# Designing a minibinder against ClpS

The target is the ATP-dependent Clp protease adapter protein ClpS, from Candidatus Pelagibacteraceae.

Target sequence: MKKKLDIIEKIKDQKKNKKPTLYKIIILNDDFTTMEFVVKILIMFLNKSKRQAVSLMTKVHNEGSAVCGLYAMDIAITIQKKIHNYSRINLQPLKCIIK

Starting binder: SAAAEFRARAAKFKEQKNAFSFVINYLDELERNGFDPDDEEDRDIVASMIDLLTGQIKRDEKKLKRIKGKPGAKELAEAIDLFKELLAEFKSYA

Computed backbone of the complex, before any changes:
């Protein structure tokens, strides 16, 4: 009886805690994209506050890249496309990768 | 204003224009709108500018060691000095 209840509780916990595989959206530094544009991208597409966006932009500038969010694959691909399209319209070569 | 003076002095630095423009624009905003030490967002922006400038100076000092005595070394050294003055300016808000 105790063993059967433990199995049922494990099944309920797995269903309750089931999470999708998450992928990293990574912003890459380049020599042409302005710092203000990177901050704007982080706020508009990656749900960052102004403070968070400036901090992540600083990391991109100082370290060459930064992980800027975790998303399910479908959502990550959609965000990447939106960022690249917006960047091209604004003549910024900003690159975003998914890992 | 300090932001206007920094902007004029920074204008000659083409390779560092992106970083100078970004941090000077924030200094200009602080001067125009006022710094509120009780506002967490104001404090966090100042801290971020300090972090950005500290990293910029470290990278540029490393580059300066590699190119010491070569063309561009004097201009890079002058840019580093101006970044250090900006760093001191933002630290005065902290």
């Amino acid at each position: 009886m105790k063993k059967k209840l433990d199995i049922i509780e494990k099944i309920k916990d797995q269903k309750k805690n089931k999470k999708p595989t998450l992928y990293k959206i990574i912003i890459l530094n380049d020599d042409f994209t302005t710092m203000e544009f990177v901050v704007k991208i982080l706020i508009m597409f990656l749900n960052k506050s102004k403070r968070q966006a400036v901090s992540l932009m600083t990391k991109v500038h100082n370290e060459g890249s930064a992980v800027c969010g975790l998303y399910a694959m479908d959502i990550a691909i959609t965000i990447q496309k939106k960022i690249h399209n917006y960047s091209r319209i604004n003549l910024q070569p900003l690159k975003c990768i998914i890992k | 204003s300090a932001a206007a003076e920094f902007r004029a002095r920074a204008a000659k630095f083409k390779e560092q224009k992106n970083a100078f423009s970004f941090v000077i624009n924030y200094l200009d905003e602080l001067e125009r709108n006022g710094f509120d030490p009780d506002d967490e967002e104001d404090r966090d922006i100042v801290a971020s500018m300090i972090d950005l400038l500290t990293g910029q100076i470290k990278r540029d000092e490393k580059k300066l060691k590699r190119i010491k005595g070569k063309p561009g070394a004097k201009e890079l050294a002058e840019a580093i000095d101006l970044f250090k003055e900006l760093l001191a300016e933002f630290k005065s808000y902290a």

Every structure and every effect on binding described here is a computational prediction, not a measurement.

## 1. N18V

What happens when the binder's N18, in helix 2, becomes valine? N18V comes out behind in the prediction, so the starting design remains the parent, the best so far on which each new swap is made.

N18 hydrogen-bonds to the backbone of target M35. Valine's side chain cannot do that, and its branched shape may suit this spot poorly. The explanation is tentative, because the design has no reliable modelled position on the target.

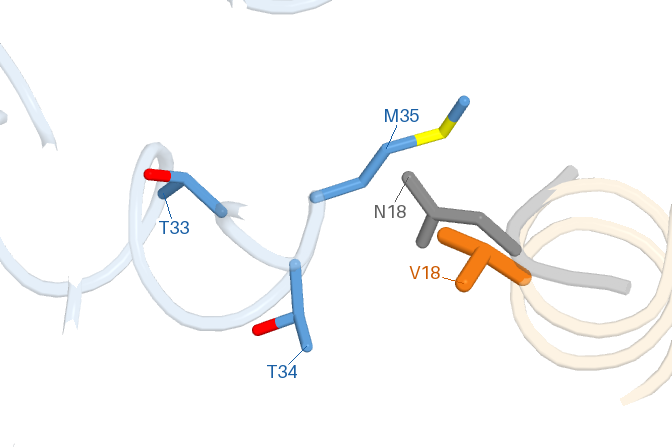
N18V beside target T33, T34 and M35, with the old side chain gray, the new one orange and target residues blue. Each close-up shows one of several predicted models, with close polar atoms joined by dashes; only those that persist from model to model count as bonds in the text.

## 2. F22L+R59G

How does the binder fare with smaller residues in both helix 2 and helix 3? With F22L+R59G it comes out far behind in the prediction, and the parent stays.

Binder F22 rests against target M35, E36, V39 and M57, while binder R59 touches and hydrogen-bonds to target H61 and N62. Leucine offers less surface than the ring, and glycine has no side chain. No dependable complex emerges, and either loss could be responsible.

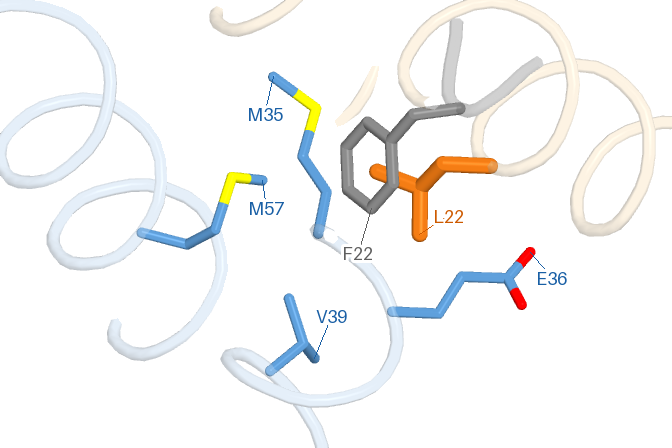
F22L among target M35, E36, V39 and M57.

## 3. N18Y

What about an aromatic ring at binder position 18? The prediction puts N18Y far behind the parent, and the swap is dropped.

Tyrosine can form hydrogen bonds, but its hydroxyl sits much farther out than the amide that reaches target M35's backbone. The design cannot be placed with confidence. Taken with valine, it suggests that this position dislikes bulky or greasy side chains.

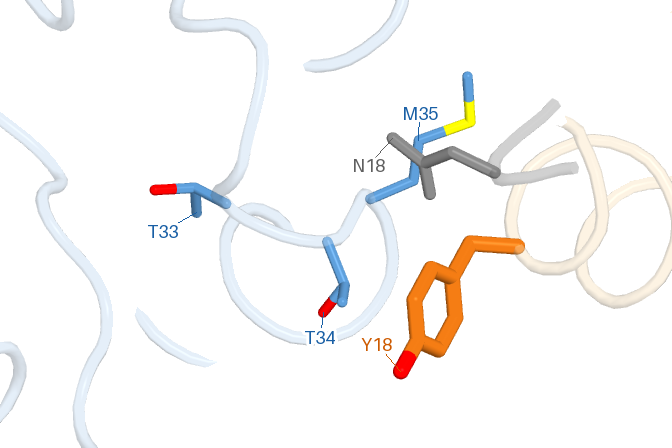
N18Y next to target T33, T34 and M35.

## 4. D51E

Does it matter if an acidic side chain in helix 3 grows by one carbon? D51E comes out about level in the prediction and is not carried forward.

Binder D51 only grazes target T58 and N62. Glutamate lies against T58 and makes a backbone hydrogen bond with N62, while binder N18 gains a bond to target T33's backbone. The added contacts bring no clear predicted benefit.

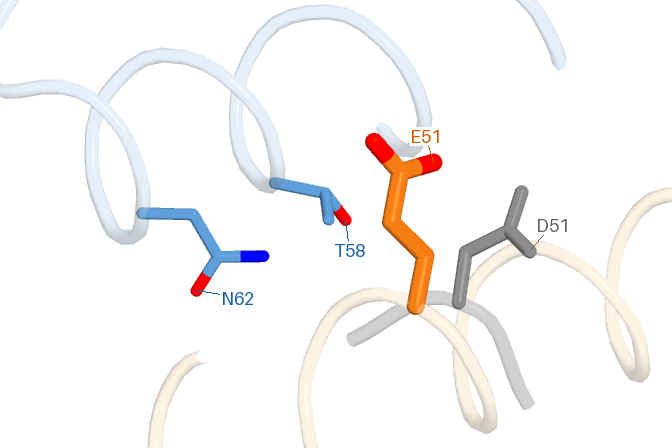
D51E with target T58 and N62.

## 5. N18D+A19P

Suppose two neighbours early in helix 2 become aspartate and proline: what follows? N18D+A19P comes out ahead in the prediction and becomes the parent.

Binder D18 loses asparagine's bond to target M35 and holds no lasting contact, while P19 sits against M35 as alanine did. Nearby, binder Q16 now meets target F32, and binder K17 hydrogen-bonds to target N29 and the backbone of D30. Aspartate and proline both suit the start of a helix, so they may settle this segment, though neither can be credited alone.

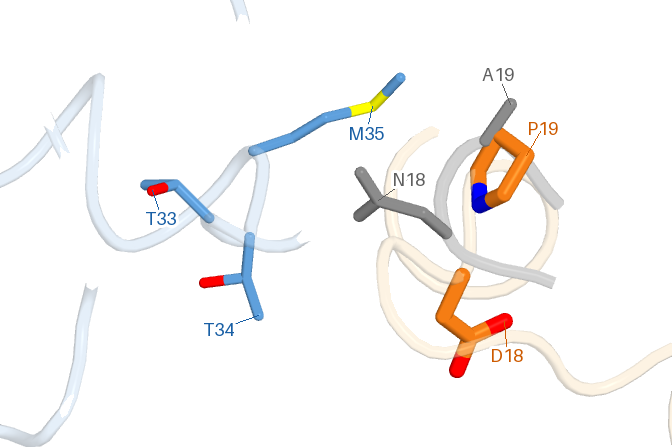
N18D+A19P beside target T33, T34 and M35.

## 6. E29L

What comes of trading a charge in helix 2 for a hydrophobic side chain? E29L lands far behind in the prediction, leaving the parent unchanged.

Binder E29 forms a salt bridge with target K50. Leucine cannot pair with that positive charge, and the design finds no convincing placement. The bridge probably helps to position helix 2.

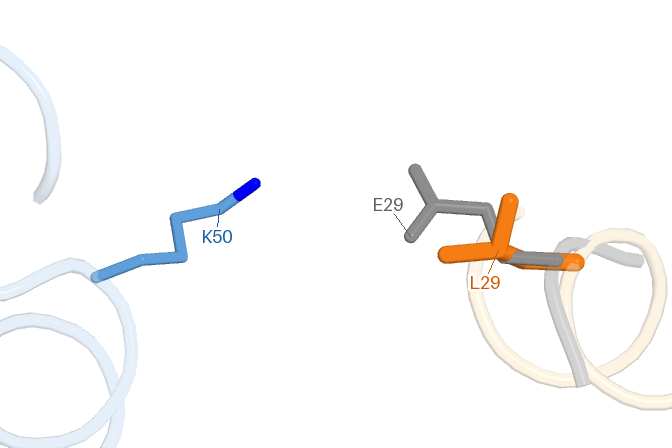
E29L with target K50.

## 7. S48Y+L52S

How does helix 3 respond when one residue grows and another shrinks? S48Y+L52S comes out far behind in the prediction, and neither swap is kept.

In the parent, binder S48 skims target V54, S55 and T58, and binder L52 nestles against target M35, T58 and H61. Tyrosine may crowd the target's helix, while serine may leave a hydrophobic patch uncovered. With two swaps and no trustworthy complex, these causes cannot be separated.

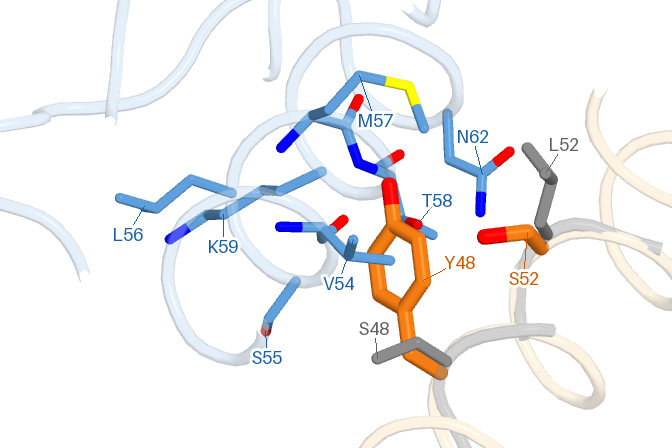
S48Y+L52S laid onto the parent's pose, with target residues including V54, S55, M57 and T58.

## 8. E40P

What does proline do near the beginning of helix 3? E40P comes out ahead in the prediction and is carried forward.

Binder E40 only brushes target R51, and proline makes no steady contact at all. Its neighbour, binder E41, now leans against R51. Proline restricts the backbone and often fits a helix's first turn, so the gain may come from how it presents the residues that follow.

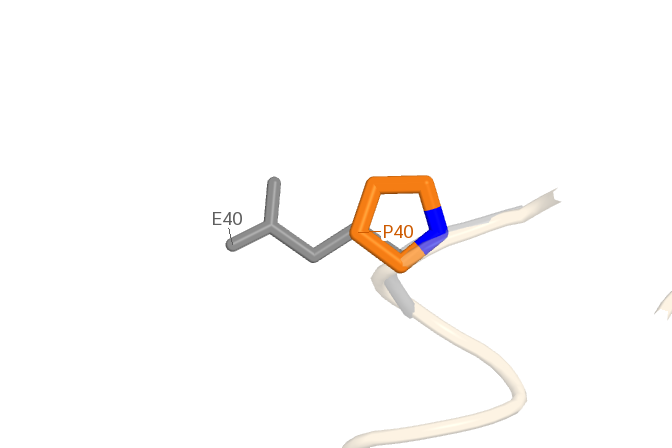
E40P, with no target residue close enough to be drawn.

## 9. E41K+I45V

And if helix 3 has one charge reversed and one hydrophobic residue trimmed? E41K+I45V falls far behind in the prediction, so the parent stands.

Binder E41 lies against target R51, and binder I45 against target R51 and V54. After the swaps, the binder's placement is uncertain. Lysine plausibly repels the arginine and valine may loosen the packing, but their shares of the loss are unknown.

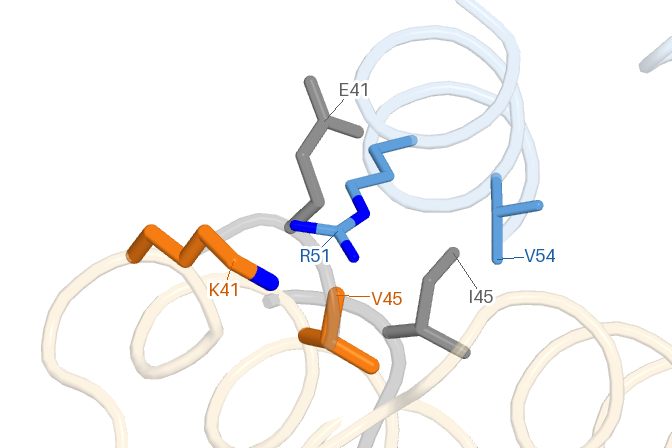
E41K+I45V with target R51 and V54.

## 10. Y26I+R59K

Where does a design land with isoleucine for tyrosine in helix 2 and lysine for arginine in helix 3? Y26I+R59K comes out ahead in the prediction, making it the new parent.

Binder Y26 rests on target K50 and V54, whereas I26 hardly reaches K50. Binder K59 keeps arginine's hydrogen bond to target H61's backbone but loses its other contacts with H61 and N62. Binder K17 gains a hydrogen bond to H61. Both swapped positions touch the target less, so the contacts do not readily explain the gain.

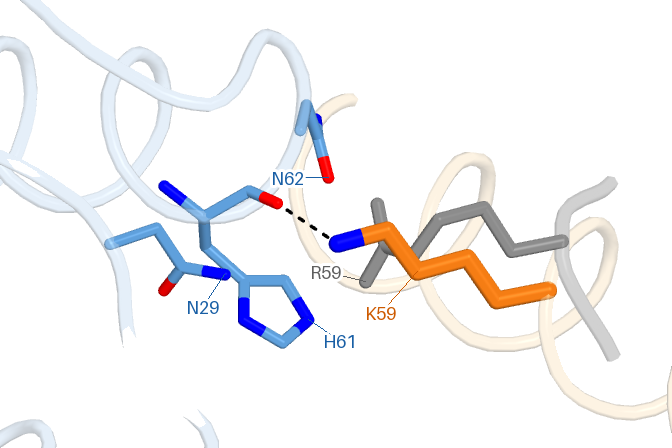
R59K with target N29, H61 and N62.

## 11. Q16N

What is the effect of shortening an amide in the loop before helix 2? The prediction places Q16N ahead, and the swap joins the parent.

By now binder Q16 only grazes target D31, F32 and T34, and asparagine has no persistent contact. Binder K17 lets go of target N29, D30 and D31, while binder D18 settles against target T34 and M35 and hydrogen-bonds to M35's backbone. The shorter residue may help indirectly, by letting the start of helix 2 sit closer.

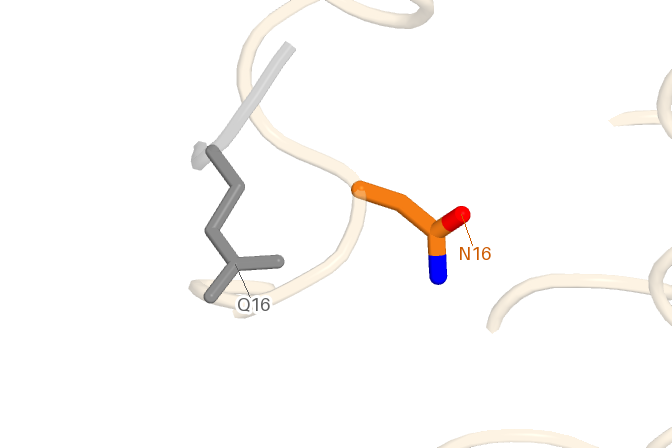
Q16N, with the old binder laid onto the new pose and no target residue near enough to be drawn.

## 12. E41L+D44E

What if one acid in helix 3 turns hydrophobic and another lengthens? E41L+D44E comes out far behind in the prediction and is set aside.

Binder L41 touches target R51, as glutamate did. Binder E44, however, scarcely reaches R51, losing aspartate's packing and salt bridge. Binder K17 regains target N29, D30 and D31 without rescuing the design. R51 seems to need well-placed negative charge, which both swaps disturb.

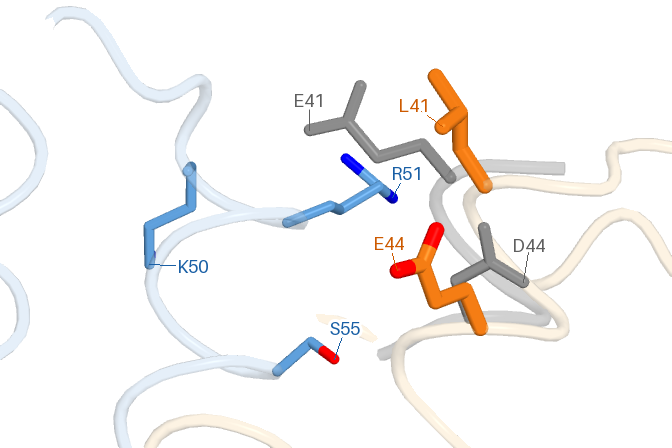
E41L+D44E near target K50, R51 and S55.

## 13. L52I

How does leucine compare with its isomer in the middle of helix 3? In the prediction, L52I comes out far behind, and leucine stays.

Binder L52 contacts target M35, T58 and H61. Isoleucine keeps T58 and picks up target M57, but loses M35 and H61. It is similarly hydrophobic but branches nearer the backbone, so this site appears to select for shape and reach, which serine would also lack.

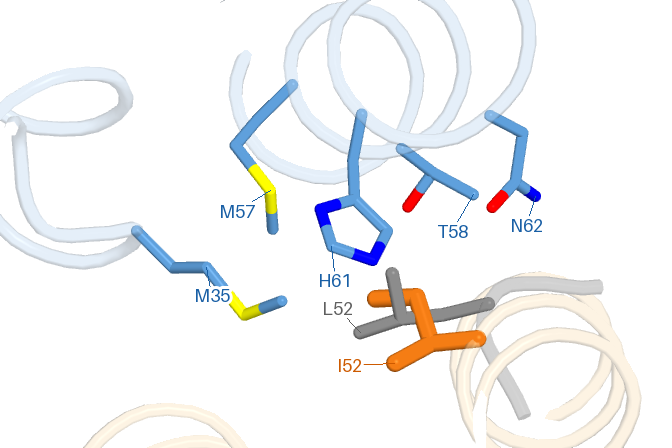
L52I among target M35, M57, T58, H61 and N62.

## 14. G55L

What happens when a glycine in helix 3 acquires a side chain? G55L finishes far behind in the prediction, and the parent is retained.

Binder G55 makes only glancing contact with target N62, while leucine presses against it. Elsewhere, binder D51 loses its backbone hydrogen bond with N62, and binder I45 loses target V54. The added bulk may wedge helix 3 away from the target.

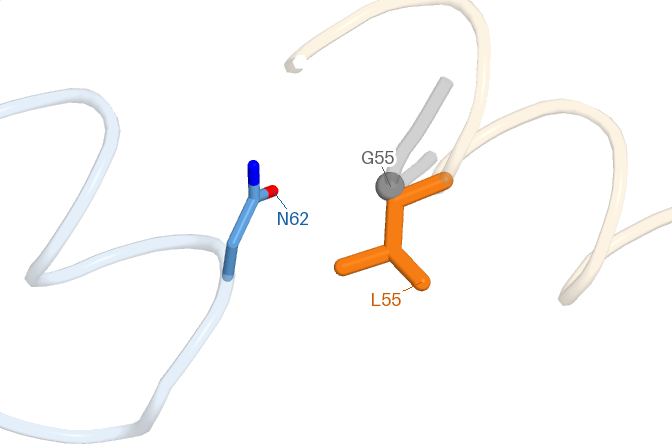
G55L beside target N62.

## 15. F22L+I26A

How do two smaller hydrophobic residues serve in helix 2? F22L+I26A comes out far behind in the prediction and goes no further.

Binder F22 spans target M35, E36, V39, V54 and M57, whereas binder I26 just brushes target K50. The new design has no well-defined docking position. Both designs containing F22L fare badly, which points to the lost ring, although that swap is never tested alone.

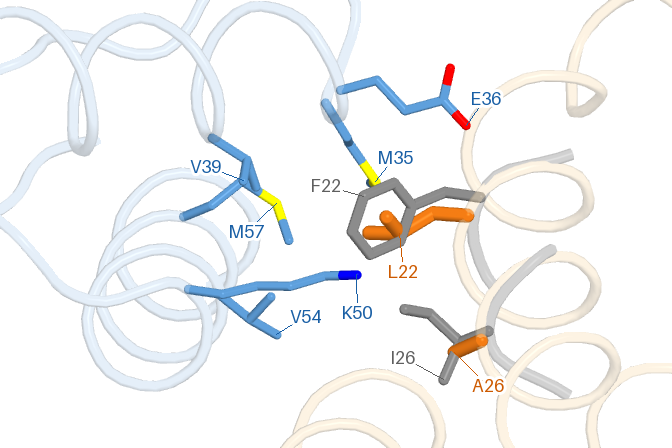
F22L+I26A with target M35, E36, V39, K50, V54 and M57.

## 16. I45D+S48Q

What do a new acid and a new amide bring to helix 3? I45D+S48Q comes out behind in the prediction, so the parent holds.

Binder D45 trades isoleucine's contact with target V54 for a salt bridge to target R51. Binder Q48, where serine made only light contact, meets V54 and hydrogen-bonds to R51's backbone. But binder D44 loses its hold on R51, and binder L52 loses target H61, against which binder K59 now rests. The new bridge seems merely to replace an existing one, at the cost of hydrophobic packing.

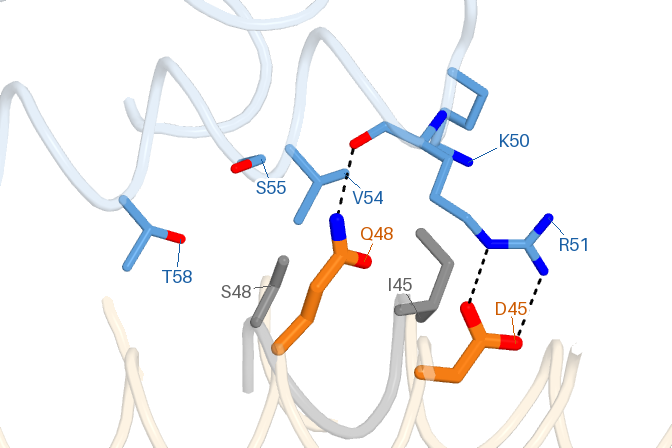
I45D+S48Q with target K50, R51, V54, S55 and T58.

## The final design and what ClpS wants

Design 11 is the best overall, carrying Q16N+N18D+A19P+Y26I+E40P+R59K. It comes out far ahead of the start in the prediction, with a confidently modelled interface.

Final binder: SAAAEFRARAAKFKENKDPFSFVINILDELERNGFDPDDPEDRDIVASMIDLLTGQIKKDEKKLKRIKGKPGAKELAEAIDLFKELLAEFKSYA

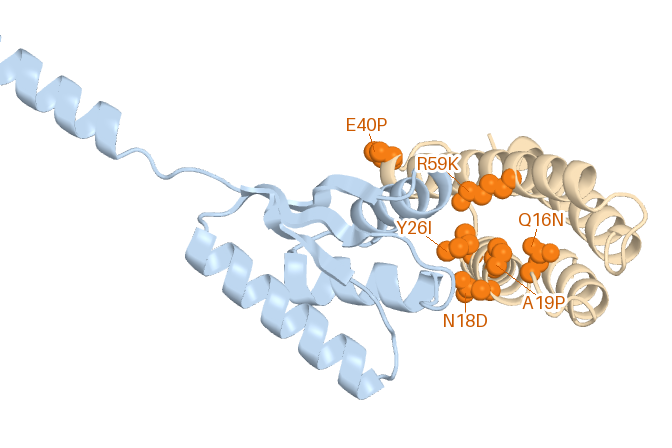
The whole final complex, with the target pale blue, the binder pale orange and side chains that differ from the start as orange spheres.

The predictions favor a closely fitted hydrophobic centre. That means an aromatic ring at binder position 22 over target M35, V39, V54 and M57, leucine at binder position 52 against target M35, T58 and H61, and isoleucine at binder position 45 on target V54.

Beside this centre, they favor acids facing the target's positive charges: binder E29 at target K50, and binder E41 and D44 at target R51. On the other side, binder Q56 and K59 hydrogen-bond to target H61, and binder D51 makes a backbone hydrogen bond with target N62.

The predicted gains come from the margins. Binder D18 and P19 seat the start of helix 2 on target M35, while binder N16 and P40 appear to help by positioning their neighbours.

The predictions argue against greasy or bulky residues at binder position 18, a large side chain at 55, shrinking or reshaping the hydrophobic centre, and removing the acids that engage the target. A new contact is best judged by what it costs elsewhere in the interface.